# Side-chain swaps in an antibody Fv against a Pseudomonas DUF6566 protein

The target, a DUF6566 domain-containing protein from Pseudomonas: MRSRSEQHTVMDDYKGYDIAVRITGPTDKDAGKGFTATISISKNGEEVFPTFKESDTSHRTDDEAVQAGITIARQEIDKLD

The starting Fv, with heavy (H:) and light (L:) chains each numbered sequentially: VH: DVQLQESGPSLVKPSQTLSLTCSVTGDSVTKAVRSWIRKFPGNRLEYMGYVTSEGYTYYNPSLKSRISITRDTSKNQYYLDLNSVTTEDTATYYCANYSGRYWGQGTLVTVSA VL: DIVLTQSPATLSVTPGNSVSLSCRASQSIDDMLHWYQQKSHESPRLLIKFANELVSGIPSRFSGSGSGTDFTLSINSVETEDFGMYFCQQVDSDYFTFGGGTKLEIK

Modelled complex:
Amino acid sequence: MRSRSEQHTVMDDYKGYDIAVRITGPTDKDAGKGFTATISISKNGEEVFPTFKESDTSHRTDDEAVQAGITIARQEIDKLD
Amino acid sequence: DVQLQESGPSLVKPSQTLSLTCSVTGDSVTKAVRSWIRKFPGNRLEYMGYVTSEGYTYYNPSLKSRISITRDTSKNQYYLDLNSVTTEDTATYYCANYSGRYWGQGTLVTVSA
Amino acid sequence: DIVLTQSPATLSVTPGNSVSLSCRASQSIDDMLHWYQQKSHESPRLLIKFANELVSGIPSRFSGSGSGTDFTLSINSVETEDFGMYFCQQVDSDYFTFGGGTKLEIK
Repeated sequence: MRSRSEQHTVMDDYKGYDIAVRITGPTDKDAGKGFTATISISKNGEEVFPTFKESDTSHRTDDEAVQAGITIARQEIDKLD
Repeated sequence: DVQLQESGPSLVKPSQTLSLTCSVTGDSVTKAVRSWIRKFPGNRLEYMGYVTSEGYTYYNPSLKSRISITRDTSKNQYYLDLNSVTTEDTATYYCANYSGRYWGQGTLVTVSA
Repeated sequence: DIVLTQSPATLSVTPGNSVSLSCRASQSIDDMLHWYQQKSHESPRLLIKFANELVSGIPSRFSGSGSGTDFTLSINSVETEDFGMYFCQQVDSDYFTFGGGTKLEIK
């Protein structure tokens, strides 16, 4: 049996930037896990950093992927100052 | 209101460097990811590269040894340099935001002896 | 690496009818696909981002669907201003490959 991937987006607001974390998963039923995050950081409707995915990283749960994505995004925003 | 405008020569000889300027108005050049894209005869589009808000660059691997994207914050401009051009570099060149929301009008550059 | 194949190459339609344009990726790109319109002598215009997100200011007769490898741009009740070229772009890898385009023309 083949699981369908699910996608949803969690929004965050940090230092005047808009963070969008799109979660995909679970992607592989044999692994029993595999949530990954795609991160977009924008201000005034324009990306300030290229949209990117976590490389070689998957998480057991949706919540873990969300928190990782937000943490990474906030770290990148901090570097812009 | 953000506007982008390309400028530079319309004719470049083979083996020379193609140099283009994108002038940005209505926004600081450093407040978005800034890109260069070209359209060849026959409607084929190629993404050439970008420079981020922090000044990091990415170049399409097919161009990596020949391409440079830089910017000048005091003039609110960013630039494309493409070295060692051939007739296959004849195209309409666009500057655009990474988002795809804002594009310049495009400038045709012909590479010809 | 990632090849986008758009079909059909040309689509003739009478205004008022609906159409669907296809973009197929050579490997999964999740939802990392944008759609552009380009009319003669104009710059590309972003219509849809991330497969299905309609851009502000774009008419609601445009919509996008799909994920993975198969993507569709739909135009309900085509209007005369809709004729022109349509391109898909993958934004999953740094190459940001474009499809070869579909020409939408009056029948």

All structures and outcomes here are computed estimates of the interface, and none has been checked by experiment.

## The rim of CDR-H3 and the light-chain loops

The first mutant, H:Y102K, ranks about level with the template, meaning the best design so far. H:Tyr102 rests against the target's Glu46 (target residues carry no prefix), whereas lysine only grazes it. H:Arg101 also loses its salt bridge to Glu46 and its hydrogen bond to the Gly45 backbone, so another positive charge near this acid brings no net gain.

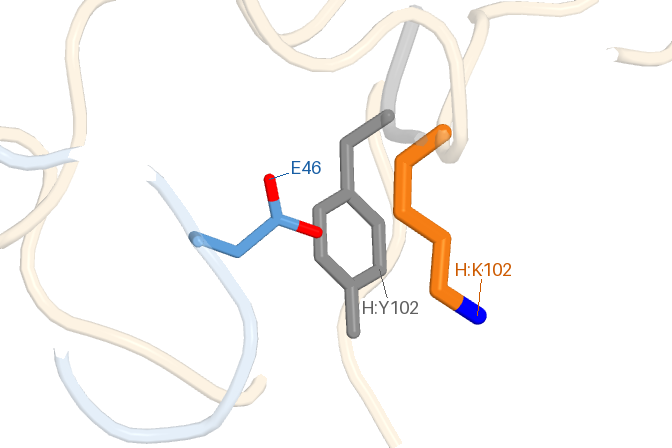
H:Y102K beside Glu46, with the old side chain gray, the new one orange and target residues blue. These views use one predicted model apiece and draw its polar contacts as dashes; the discussion ignores those that don't recur across predictions.

L:D30G is predicted to diminish binding. L:Asp30, in CDR-L1, forms a salt bridge with Lys53, and with glycine there the complex cannot be modelled reliably. Losing the charge pair is a likely cause, though glycine may also loosen the loop.

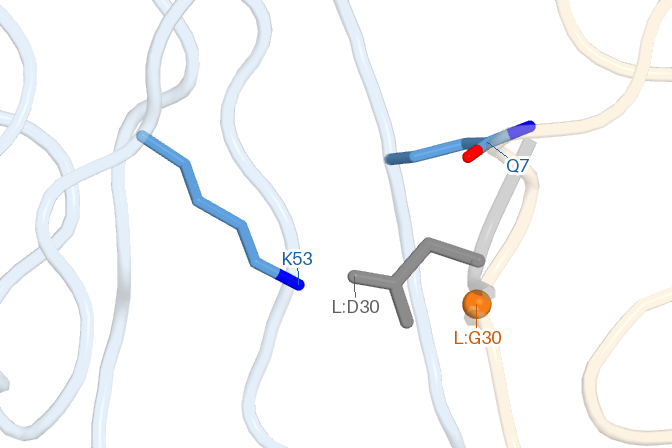
L:D30G, shown with the target's Gln7 and Lys53.

For L:F50D, the predicted effect is negative. The CDR-L2 phenylalanine lies against Arg22 and Thr51, while the aspartate mutant has no dependable docking. An acid could in principle pair with arginine, but the ring's broad surface appears to be worth more.

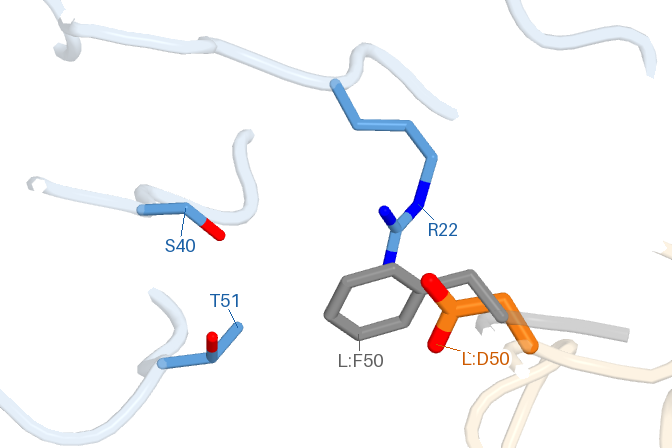
L:F50D near Arg22, Ser40 and Thr51.

## The heavy chain along the Glu46 to Pro50 loop

H:E54K leaves the ranking essentially unchanged. Glutamate and lysine both lean on Leu80 in a target helix, although L:Phe50 loses touch with Thr51 in the mutant. The tolerated reversal suggests that charge matters little at this CDR-H2 position.

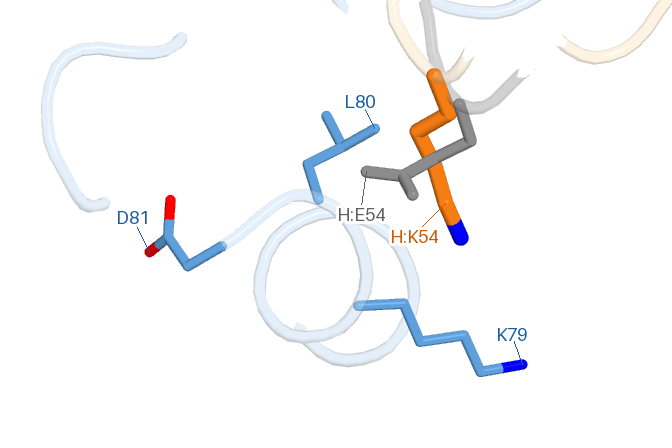
H:E54K next to Lys79, Leu80 and Asp81.

With H:V33F, the design is inferior by the score. H:Val33, in CDR-H1, nestles against Val48, Phe49 and Pro50 and makes a main-chain hydrogen bond with Glu47. The mutant yields no trustworthy complex, probably because a rigid ring is too bulky for so close an approach.

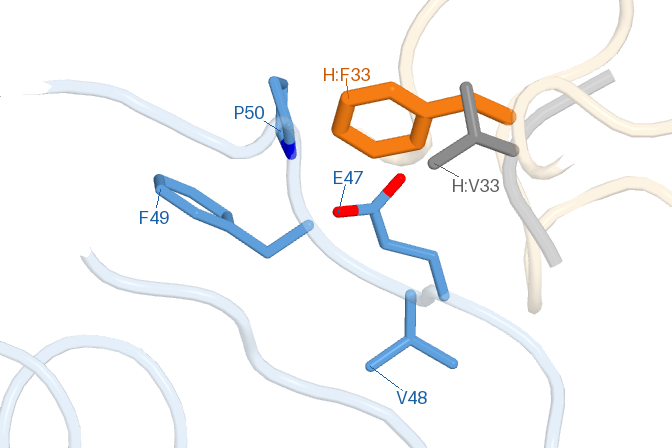
H:V33F against the target stretch Glu47, Val48, Phe49 and Pro50.

H:S53N also ranks worse. The small CDR-H2 serine touches Val48, and with asparagine the Fv's placement becomes uncertain. A larger polar group may sit poorly beside that nonpolar residue, but there are no new contacts to confirm this.

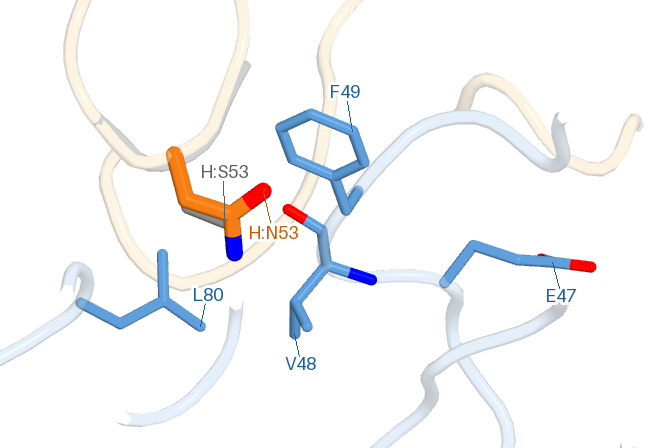
H:S53N overlaid on the template's pose, with Glu47, Val48, Phe49 and Leu80.

The predicted effect of H:E54W is neutral. Tryptophan keeps the Leu80 contact and spreads onto Val48, Phe49 and Glu76, while H:Thr52 picks up Phe49. Acid, base and large aromatic all fare alike here, a reminder that more contact need not mean a better design.

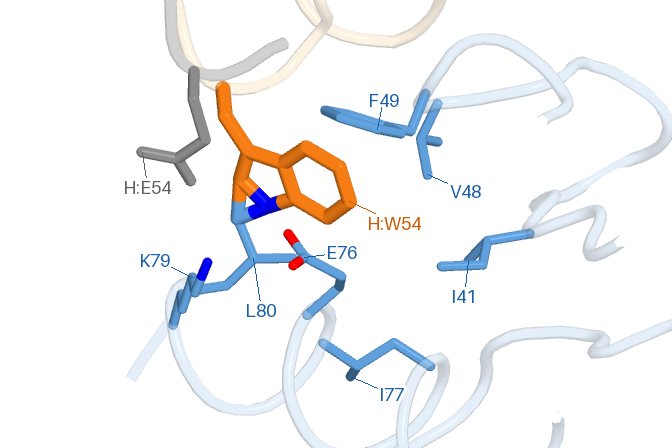
H:E54W among target residues including Val48, Phe49, Glu76 and Leu80.

H:S99H is expected to diminish binding. H:Ser99, in CDR-H3, hydrogen-bonds to Glu46, and the histidine mutant settles into no credible arrangement. Histidine can donate a hydrogen bond too, but its ring presumably cannot fit where the short hydroxyl does.

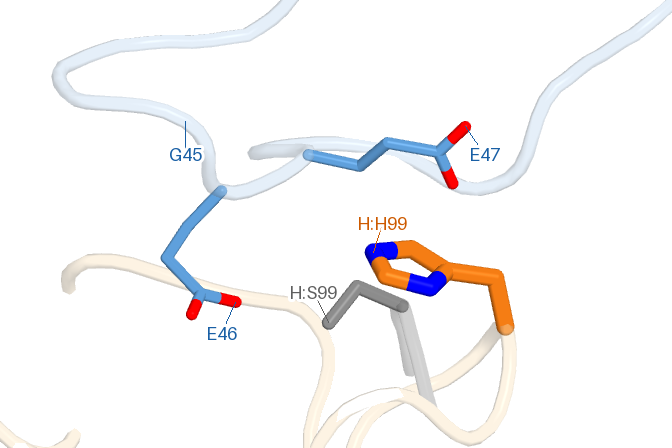
H:S99H facing Gly45, Glu46 and Glu47.

## CDR-L1 and the target's strands

The double mutant L:I29V+L:M32V ranks better and becomes the template. Neither isoleucine nor valine at L:29 holds a steady target contact, and L:Val32 merely brushes Thr38, which methionine lay against. Also gone are the H:Val33 main-chain bond to Glu47, the H:Ser53 contact with Val48 and the L:Asp31 salt bridge to Arg22. These losses do not explain the gain, and neither swap can be credited alone.

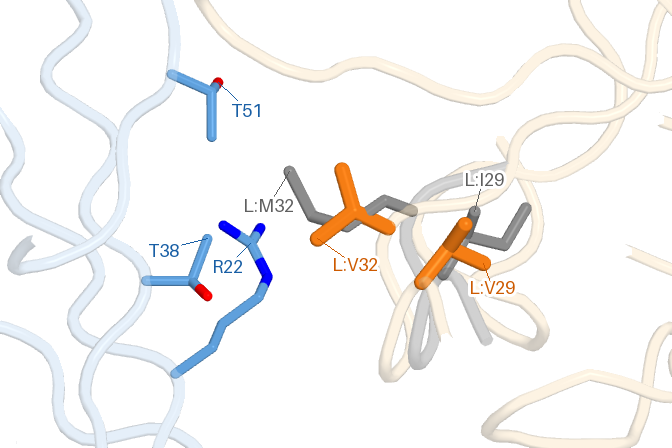
L:I29V+L:M32V, with Arg22, Thr38 and Thr51.

L:D31Q is predicted to boost binding, so it joins the template. By now L:Asp31 only skims Gln7 and Arg22, whereas glutamine lies against both and hydrogen-bonds to Thr24. Its extra length and its amide, which can both donate and accept hydrogen bonds, seem to suit this polar strand surface.

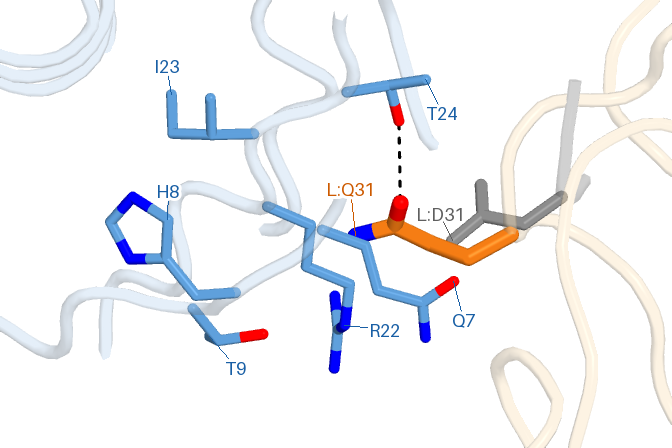
L:D31Q over target strand residues including Gln7, Arg22 and Thr24.

Combining H:S53T+L:D30I has a negative predicted effect. Threonine turns serine's faint contact with Val48 into a firmer one and adds a hydrogen bond to its backbone. Isoleucine keeps aspartate's contact with Thr24 but gives up the Lys53 salt bridge, and L:Gln31 loses its bond to Thr24. Given the glycine result at L:30, the missing acid is the likelier cause, though the swaps are not separated.

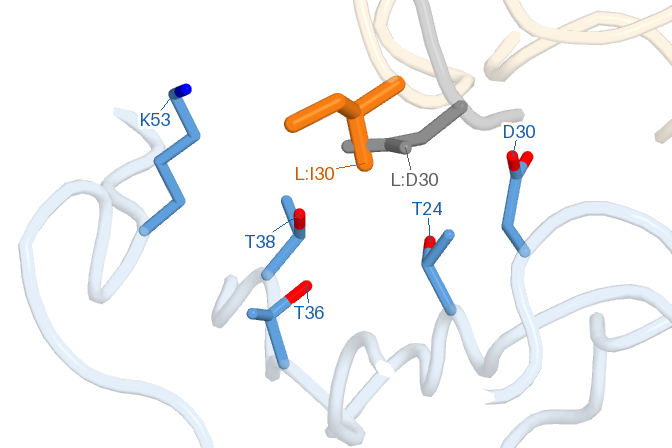
The L:D30I swap, with the target's Thr24, Asp30, Thr36, Thr38 and Lys53.

## The heavy-chain grip on Glu46 and Pro50

H:N97R ranks far worse. H:Asn97, at the base of CDR-H3, both touches and hydrogen-bonds to Glu46, and no reliable complex emerges with arginine. Although the charge is complementary, the long side chain probably disrupts a site shaped around a compact amide.

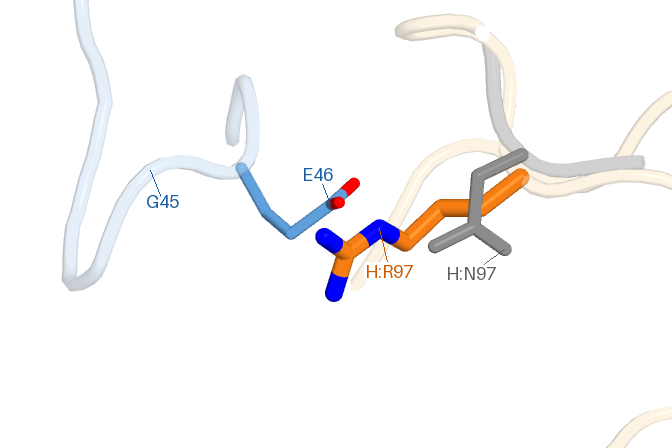
H:N97R overlaid on the template's pose, beside Gly45 and Glu46.

H:Y50D+H:N97G is likewise far inferior by the score. The pair removes the CDR-H2 ring that rests on Pro50 and the amide that holds Glu46, leaving the binding mode unresolved. Aromatic rings suit proline's nonpolar face, and aspartate would be a poor substitute, but either swap or both could be responsible.

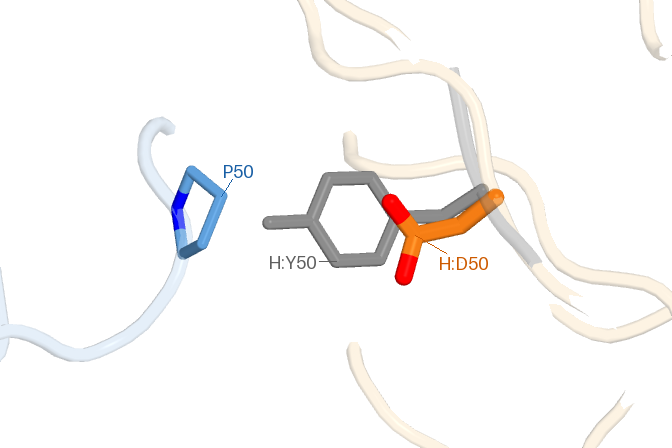
The H:Y50D swap overlaid on the template's pose, next to Pro50.

For H:V33I the predicted effect is positive, and the swap is carried forward. Valine in this template contacts Val48 and Phe49, while isoleucine contacts Glu47, Phe49 and Pro50. H:Ala32 now meets Glu46 as H:Tyr102 leaves it. One extra carbon plausibly improves the fit in a space too tight for phenylalanine.

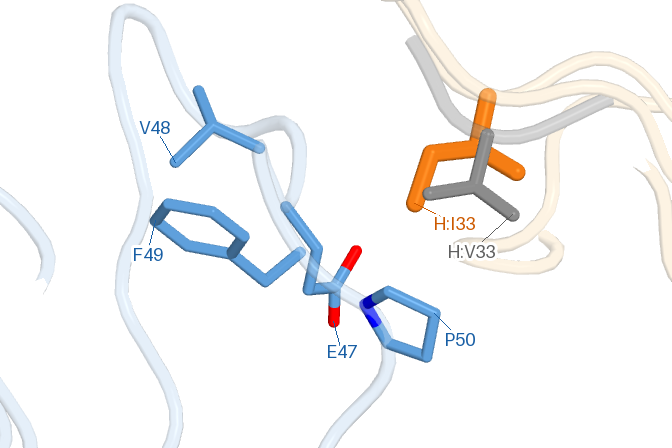
H:V33I alongside Glu47, Val48, Phe49 and Pro50.

## CDR-L2 and CDR-H2

L:E53Y lowers the predicted binding. L:Glu53 forms a salt bridge with Arg22, but tyrosine makes only a glancing contact with Met11. L:Gln31 comes away from Gln7 and Arg22, and H:Arg101 loses its bond to Gly45. A new salt bridge from L:Lys49 to Glu47 and added contacts with Glu46 do not compensate, suggesting that the Arg22 pairing helps seat the light chain.

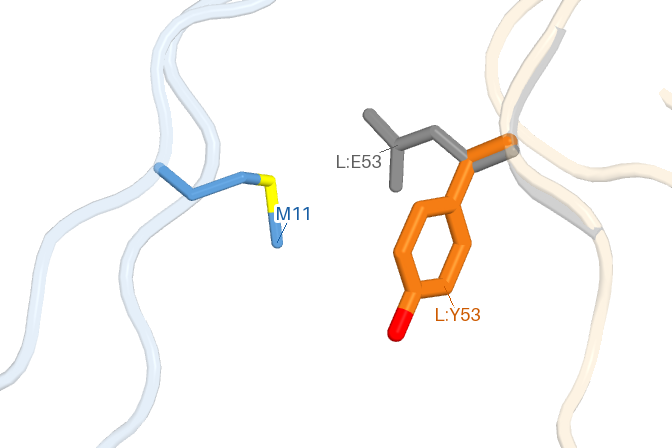
L:E53Y near Met11, with the template overlaid on the mutant's pose.

H:T52G ranks about even with the template and is not kept. Threonine touches Pro50, while glycine has no lasting contact. Hydrogen bonds appear from H:Ser53 to the Val48 backbone and from L:Ser67 to Gln7, and L:Val32 loses the contact it has by now with Thr38. The gains may simply offset the losses.

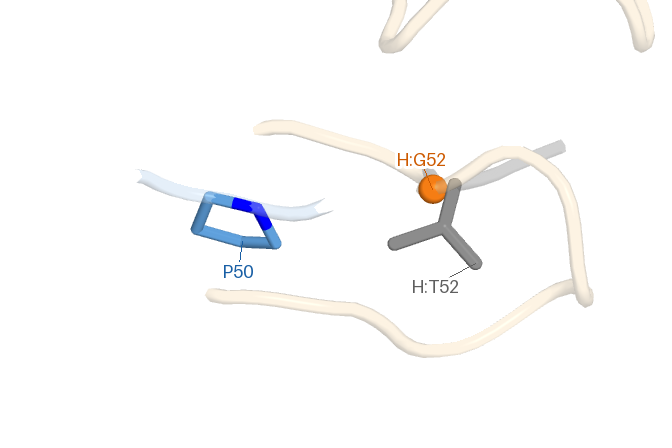
H:T52G beside Pro50.

L:F50S is predicted to diminish binding sharply. Where the ring covers Arg22 and Thr51, serine hardly reaches Arg22, and the Fv shifts on the target. L:Gln31 loses its Gln7 contact and Thr24 bond, and L:Val32 leaves Thr38. Together with the aspartate result, this points to the ring as a support for the surrounding light-chain contacts.

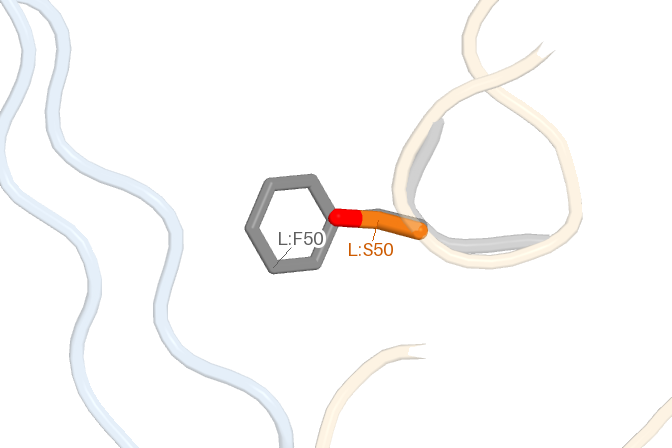
L:F50S with the template overlaid on the mutant's pose, and no target residue near enough to draw.

## The whole interface

The best design carries H:V33I+L:I29V+L:M32V+L:D31Q. It ranks far better than the start, and its predicted interface is moderately confident.

Its sequence: VH: DVQLQESGPSLVKPSQTLSLTCSVTGDSVTKAIRSWIRKFPGNRLEYMGYVTSEGYTYYNPSLKSRISITRDTSKNQYYLDLNSVTTEDTATYYCANYSGRYWGQGTLVTVSA VL: DIVLTQSPATLSVTPGNSVSLSCRASQSVDQVLHWYQQKSHESPRLLIKFANELVSGIPSRFSGSGSGTDFTLSINSVETEDFGMYFCQQVDSDYFTFGGGTKLEIK

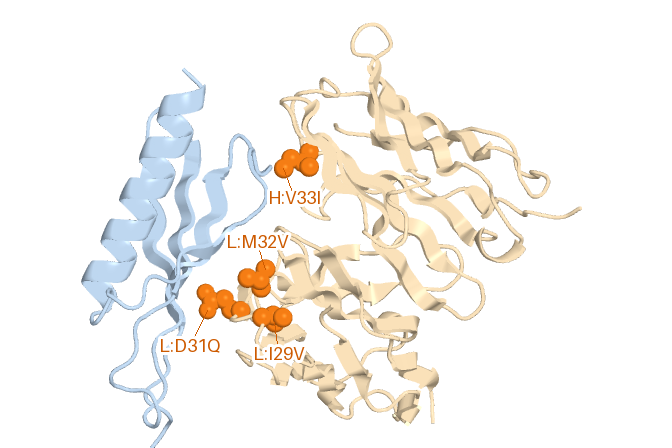
The final complex, with the target pale blue, the Fv pale orange and side chains that differ from the start as orange spheres.

On the target's loop, the predictions favor compact hydrogen-bond donors for Glu46, namely H:Asn97 and H:Ser99, with H:Arg101 supplying a salt bridge. Around Phe49 and Pro50 they favor a branched aliphatic residue at H:33, with isoleucine the best of those tried. H:Tyr50 and H:Tyr98 also lie against Pro50, and H:Tyr98 bonds to the Thr51 backbone, though neither ring is tested alone.

On the strands, they favor an aromatic ring at L:50 over Arg22 and Thr51, acids at L:53 and L:30 for Arg22 and Lys53, and glutamine at L:31 to reach Gln7 and Thr24. The valines at L:29 and L:32 are supported only as a pair.

H:52, H:54 and H:102 tolerate the swaps tried but gain nothing from them. The predictions argue against an aromatic ring at H:33, asparagine at H:53, larger side chains at H:97 or H:99, small polar residues at L:50, and giving up the acid at L:30 or L:53.